# Mutating a minibinder against a bacterial cyclase

The target is a bacterial cyclase: MEGTVRTSETSAAPDVVFAVAADLNAYPEWATGVAAVEVLDTDDAGRAQRARFEVDGFIKRISYELVYEYDHPHRIAWRAVPGDDIKDMEGYYEFRAREDGGTDIVYALRVETAFAVPGFLRRQAEKQIVQAALRGLRRRAEEQGAR

The starting minibinder is: SEEERRIRDALSLMMFFLNLNKDEYREDPEGAAEELDEIFRRIRRYYGPEIFERALEELKRRR

In silico complex, binder last:
């Protein structure tokens, strides 16, 4: 997968981080730029299999649908259904248990918009989106773990 | 017009990156400022100084 890959770490346990990342309906509370999420379909475990997102894009507000696959508690992966705003998207989280009880988080993302974006800005935006998501996920997971 | 569209595009990019960087200031204010400065320099290089300054004026007016 071409795109952006970044890593981070948290004191929160892998199950906690996975639960935050899998709770799509809560994303507007912590995921920067996400205005709304609607879960359209769930799998046999009750996890979102398909969801619609509305996000604040840099050219315009954009809407897209993602299809999800889960390997609890190790991995969450998604890919866009091609649409009017997003031509292609794929990404994943990986959660690796640390010996101290925390989690090493890997986040990878690649996005191709249906509207024109200068290539250097697209690469910069992917980097910023991934960094912001990792900061938000870590913060939210640590808040949930401290309860 | 084409000029107005370029100004709106530049402004949208400025606002987008400012929003994505807002939380970084809590953890690493100096690093966040340096990264945002580099991004704004790239926007200026792409659109040129006239479009950039007009978008920046509009950004300041909205904030």
């Amino acid at each position: 997968m071409e795109g952006t890959v970044r890593t981070s770490e948290t004191s929160a346990a892998p199950d906690v981080v996975f639960a935050v990342a899998a709770d799509l309906n809560a994303y507007p509370e912590w995921a920067t730029g996400v205005a709304a999420v609607e879960v359209l379909d769930t799998d046999d475990a009750g996890r979102a299999q398909r969801a619609r997102f509305e996000v604040d894009g840099f050219i315009k507000r954009i809407s897209y649908e993602l299809v999800y696959e889960y390997d609890h508690p190790h991995r969450i992966a998604w890919r866009a259904v091609p649409g009017d705003d997003i031509k292609d998207m794929e990404g994943y989280y990986e959660f690796r248990a640390r010996e101290d009880g925390g989690t090493d988080i890997v986040y990878a993302l690649r996005v191709e918009t249906a509207f024109a974006v200068p290539g250097f800005l697209r690469r910069q935006a992917e980097k910023q989106i991934v960094q912001a998501a990792l900061r938000g996920l870590r913060r939210r997971a640590e808040e949930q773990g401290a309860r | 017009s084409e000029e107005e569209r370029r100004i709106r595009d530049a402004l949208s990019l400025m606002m987008f990156f400012l929003n994505l960087n807002k939380d970084e200031y809590r953890e690493d204010p100096e690093g966040a400022a340096e990264e945002l400065d580099e991004i704004f320099r790239r926007i200026r290089r792409y659109y040129g100084p006239e479009i950039f300054e007009r978008a920046l004026e509009e950004l300041k007016r909205r904030r």

All structures and outcomes here are computed predictions, and none has been checked by experiment.

## L20E and E35T

With L20E and E35T, predicted affinity decreases, so the starting design remains the incumbent, the best so far. In the binder's first helix, L20 rests against target T32, Q128 and I129; in its second, E35 forms a salt bridge with target K127. The candidate cannot be placed reliably. Burying a charge at position 20 may be costly, but either mutation could be responsible.

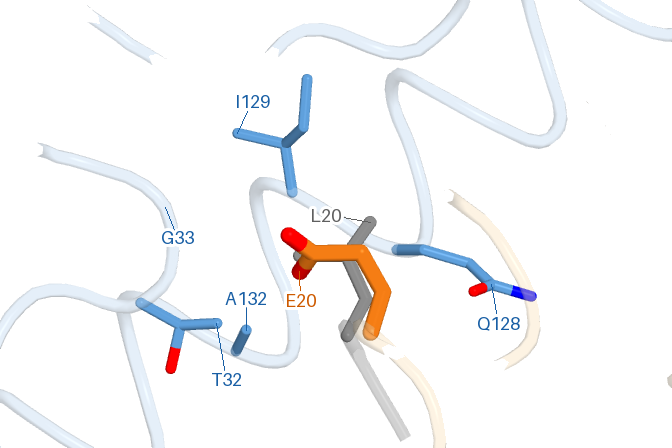
L20E beside target T32, Q128 and I129, with the old side chain gray, the new one orange and target residues blue. Only one of the repeated predictions is pictured each time, with dashes for its possible hydrogen bonds; a bond that most other predictions lack is treated as absent in the text.

## E27P and I39Q

E27P with I39Q leaves the ranking essentially unchanged, and the incumbent stays. Proline gives up E27's salt bridges to target R138 and R139. Glutamine at 39 loses contact with target Q128 but hydrogen-bonds to Q124, while binder M15 gains target F58 and I59. These gains and losses may cancel.

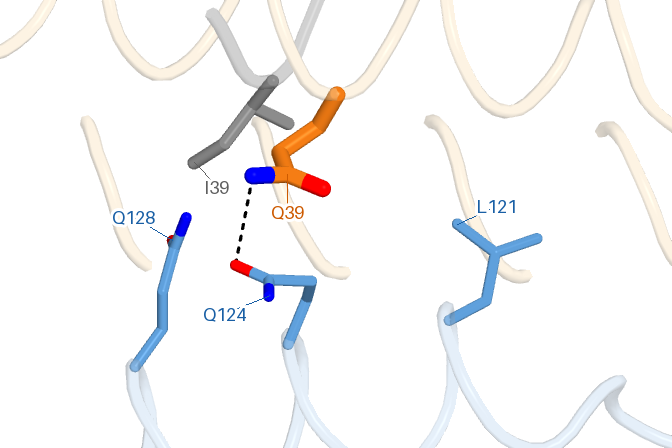
I39Q with target L121, Q124 and Q128.

## K22L, R26A and E35K

The candidate carrying K22L, R26A and E35K ranks worse and is dropped. In the incumbent, K22 only grazes target T32, and R26 sits near the like charge of target R139. Removing that repulsion seems useful, but E35K could create another with target K127. Without a trustworthy pose, this remains conjecture.

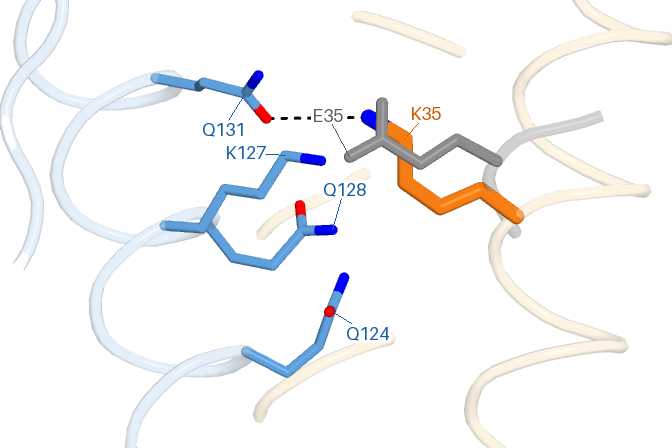
E35K near target Q124, K127 and Q128.

## F17L and E27M

F17L and E27M together bring a predicted loss, and neither is kept. Binder F17 lies against the target helix at Q124, A125 and Q128. The candidate's placement is uncertain, but leucine would offer less packing surface, and neutral methionine cannot replace E27's salt bridges.

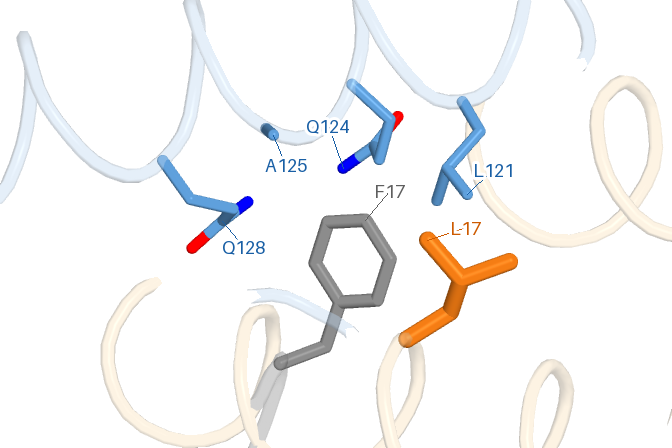
F17L against target L121, Q124, A125 and Q128.

## E24L, E34R and R42Q

With E24L, E34R and R42Q, the modelled interface improves, making this candidate the incumbent. Position 24 trades a salt bridge with target R135 for packing against it, a reminder that arginine offers a nonpolar stem as well as a charge. Q42 keeps the contact with target F120, and position 34 has no lasting contact before or after. Elsewhere, binder D23 gains a hydrogen bond to target T32. No single mutation can take the credit.

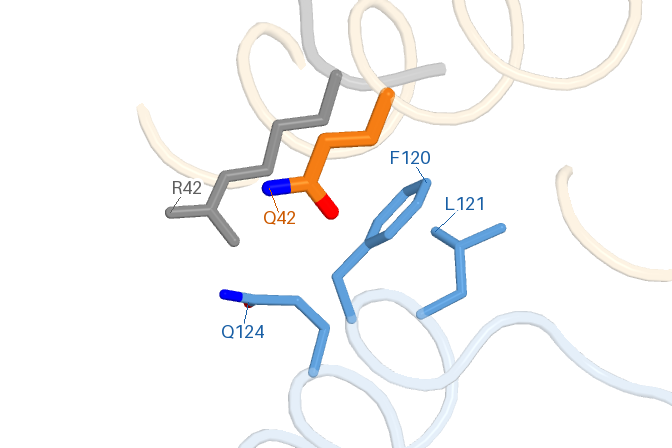
R42Q beside target F120, L121 and Q124.

## S12T, N19Q and Q42V

Combining S12T, N19Q and Q42V is expected to hurt, so the incumbent stands. Beforehand, binder S12 brushes target G57 and I59, while binder N19 and Q42 meet target F58 and F120, respectively. No dependable pose emerges for the candidate. Threonine and valine branch next to the backbone, which helices tend to disfavor, and this may contribute.

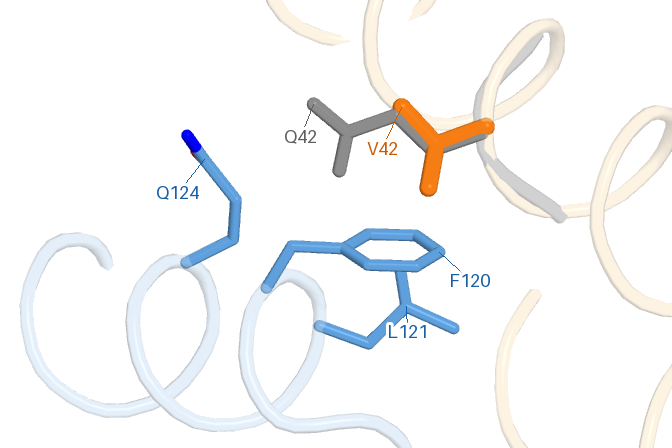
Q42V laid onto the earlier design's pose, with target F120, L121 and Q124.

## F16W

Predicted affinity increases with F16W alone, and the mutation is carried forward. The incumbent's phenylalanine, in the first helix, touches target A125 and I129. Tryptophan keeps both, reaches target G57 and F58, and hydrogen-bonds to the backbone of target D56. Its larger ring system and NH donor probably suit a site that offers both nonpolar surface and an available backbone oxygen.

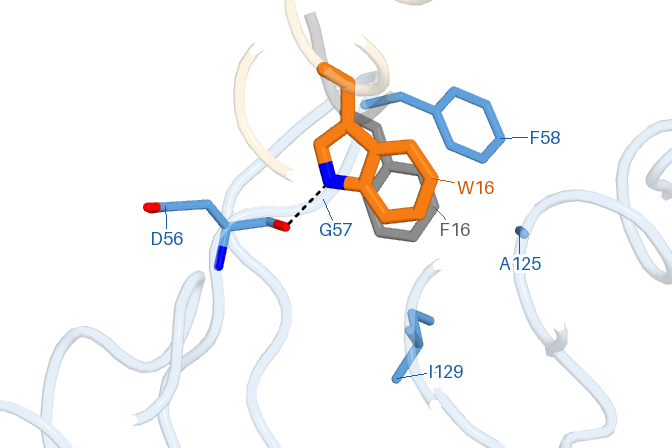
F16W among target D56, G57, F58, A125 and I129.

## L13I

L13I yields a predicted gain and joins the incumbent. Both isomers contact target F58 and L121, so the partners alone do not explain the result. Nearby, binder D9, F17 and L20 pick up target I59, F58 and I129, respectively, suggesting that the new shape lets the first helix settle more snugly.

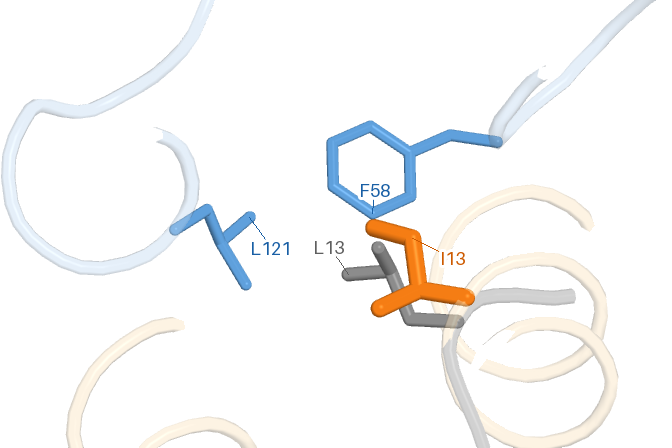
L13I next to target F58 and L121.

## S12L and W16N

S12L with W16N ranks far worse and is discarded. Binder S12 only skims target F58 and I59, whereas W16 spans the gap between that loop and the target helix. The candidate has no reliable placement. Losing the large ring is the likelier cause, although crowding by leucine at 12 cannot be excluded.

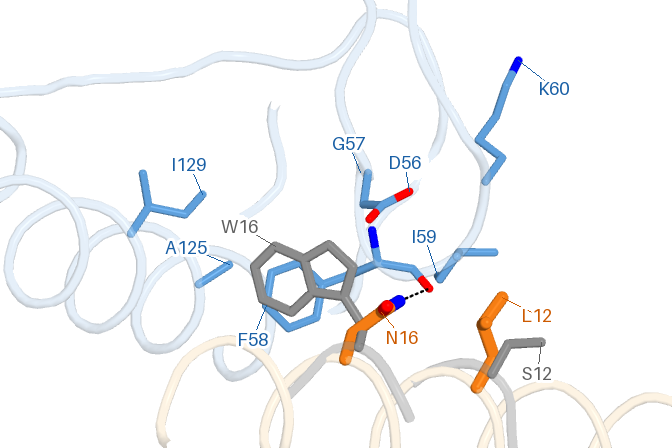
W16N and S12L with target D56, F58, I59, A125 and I129.

## I39L

I39L causes a large predicted loss, so isoleucine stays. From the second helix, I39 touches target Q124 and Q128; leucine retains only Q124. Binder F17 also loses target F58, L121 and Q124. Since the earlier I39Q candidate gave up Q128 without a net penalty, the disturbance around F17 seems the better explanation. Even exchanging isomers can rearrange neighboring contacts.

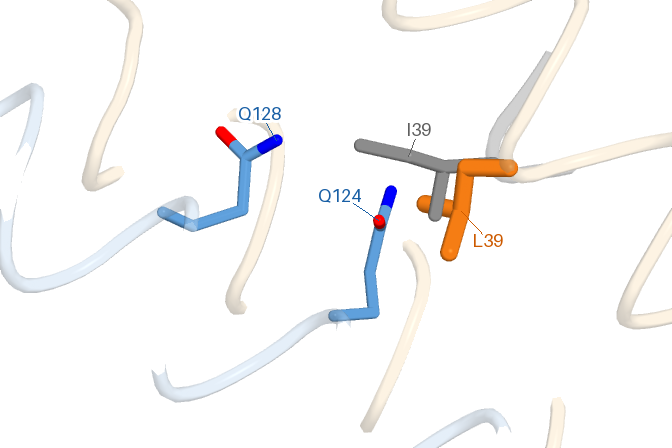
I39L beside target Q124 and Q128.

## N21W and L24Q

Under N21W and L24Q, the modelled interface deteriorates sharply, and both are rejected. Binder N21 hydrogen-bonds to target Q128, whereas tryptophan finds no stable partner. Q24 still lies against target R135, but binder L20 loses target I129. The missing hydrogen bond plausibly matters, though the two mutations are not separated here.

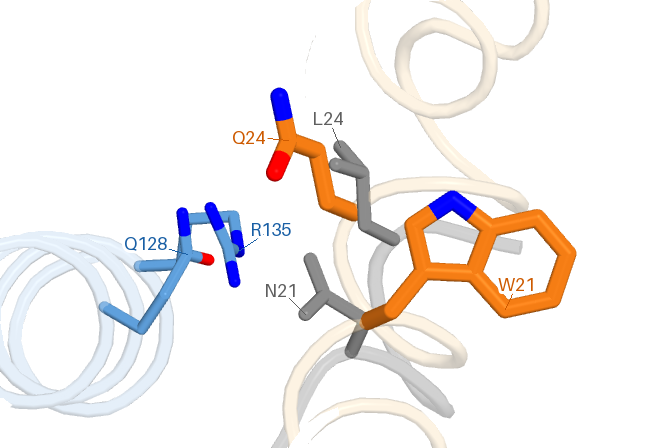
N21W and L24Q with target Q128 and R135.

## Y46R

Predicted affinity decreases steeply with Y46R, leaving the incumbent in place. The second-helix tyrosine covers target P118 and F120, while arginine keeps only P118. Salt bridges from binder D23 to target R135 and from binder E35 to target K127 also disappear. An aromatic ring probably fits this nonpolar patch better than a flexible, charged chain.

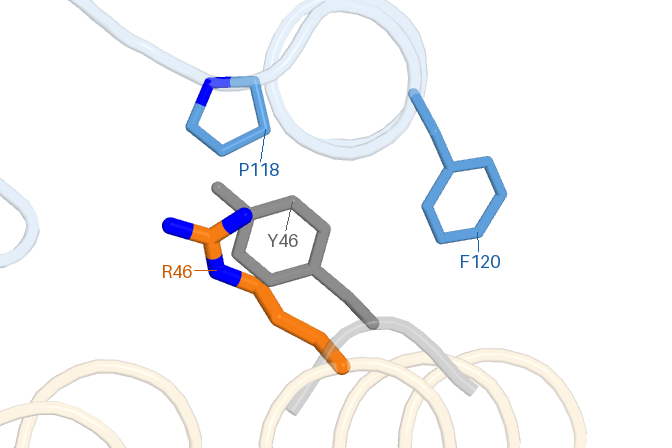
Y46R against target P118 and F120.

## L20R

L20R is expected to hurt greatly and is not retained. Leucine nestles among target T32, Q128 and I129, and its backbone hydrogen-bonds to target R135. Arginine makes only glancing contacts, and binder D23, L24 and I39 each lose an interaction too. This single mutation supports what the L20E candidate suggested: the site appears to favor nonpolar packing over either charge.

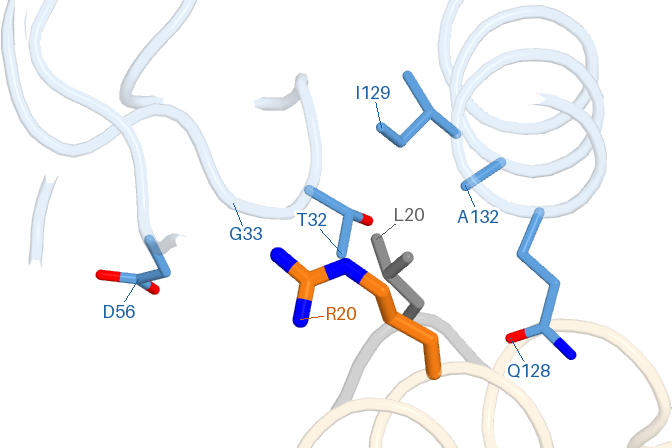
L20R among target T32, G33, D56, Q128 and I129.

## E35V and R41G

E35V with R41G ranks better and becomes the incumbent. Valine gives up E35's salt bridge to target K127 and hydrogen bond to target Q128, and now merely brushes Q128. Position 41 has no persistent target contact in either form. The contacts do not explain the gain, but they show that E35's polar interactions are dispensable in this setting.

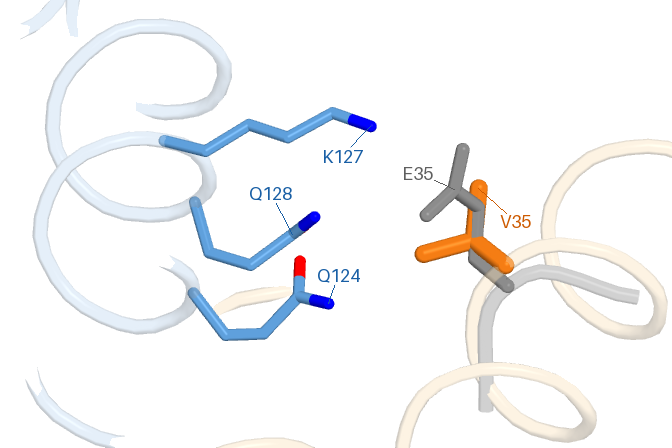
E35V near target Q124, K127 and Q128.

## D9L and I43L

D9L and I43L together are expected to help, and both are carried forward. Position 9's contact with target I59 becomes fainter, while position 43 goes from grazing target F120 to sitting against it. Better coverage of that ring is a reasonable explanation, although removing the charge at 9 could also contribute.

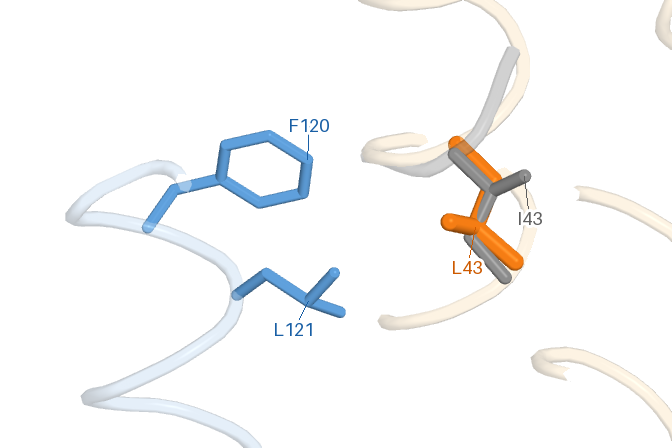
I43L beside target F120 and L121.

## L20Q and I39A

The modelled interface deteriorates with L20Q and I39A, so the incumbent holds. Q20 keeps the backbone hydrogen bond to target R135 but loses leucine's packing with target T32, Q128, I129 and A132. A39 reaches target Q124 but no longer Q128. One side chain becomes polar and the other smaller, and the lost packing at either may account for the result.

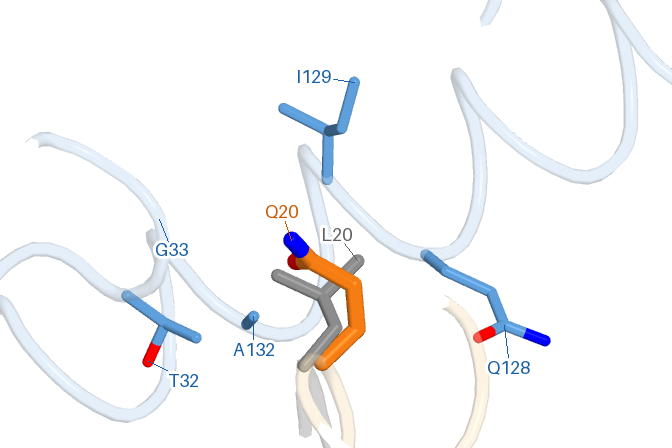
L20Q among target T32, Q128, I129 and A132.

## L9Q, F17Y and E27V

L9Q, F17Y and E27V produce a large predicted loss and are set aside. Position 9 remains marginal against target I59. Y17 gains a hydrogen bond to the backbone of target A125 but loses target F58 and L121, and V27 forfeits the salt bridge to target R139. The new bond apparently cannot offset these losses, though no mutation is tested alone.

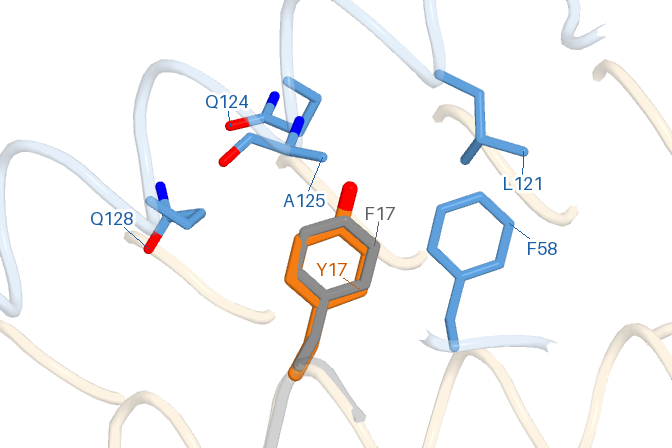
F17Y with target F58, L121, Q124, A125 and Q128.

## The final design

The best design overall carries D9L, L13I, F16W, E24L, E34R, E35V, R41G, R42Q and I43L. It ranks far better than the start, and its interface is predicted with confidence.

Its sequence is: SEEERRIRLALSIMMWFLNLNKDLYREDPEGAARVLDEIFGQLRRYYGPEIFERALEELKRRR

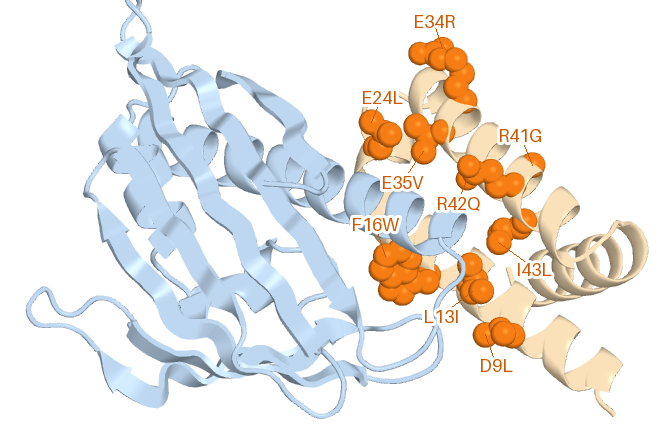
The final complex, with the target pale blue, the binder pale orange and side chains that differ from the start as orange spheres.

## What this target wants from a binder

The predictions favor a nonpolar face on the binder's first helix. I13 and F17 cover target F58 and L121, W16 combines broad packing with a hydrogen bond to the target's D56 backbone, and L20 fits against target T32, Q128 and I129. Beside this face, the small amide of N21 bonds to target Q128 and R135. Acidic D23 and E27 pair with target R139, while D23 and nonpolar L24 engage target R135.

On the second helix, the favored arrangement puts isoleucine at 39 against target Q124 and Q128, with Q42, L43 and aromatic Y46 around target F120. Binder E38 supplies a salt bridge to target K127.

The clearest changes to avoid are arginine at 20 or 46 and leucine at 39, each a large predicted loss by itself. Shrinking W16, replacing F17, enlarging N21 and making position 20 polar also look unfavorable, though that evidence comes from combined mutations.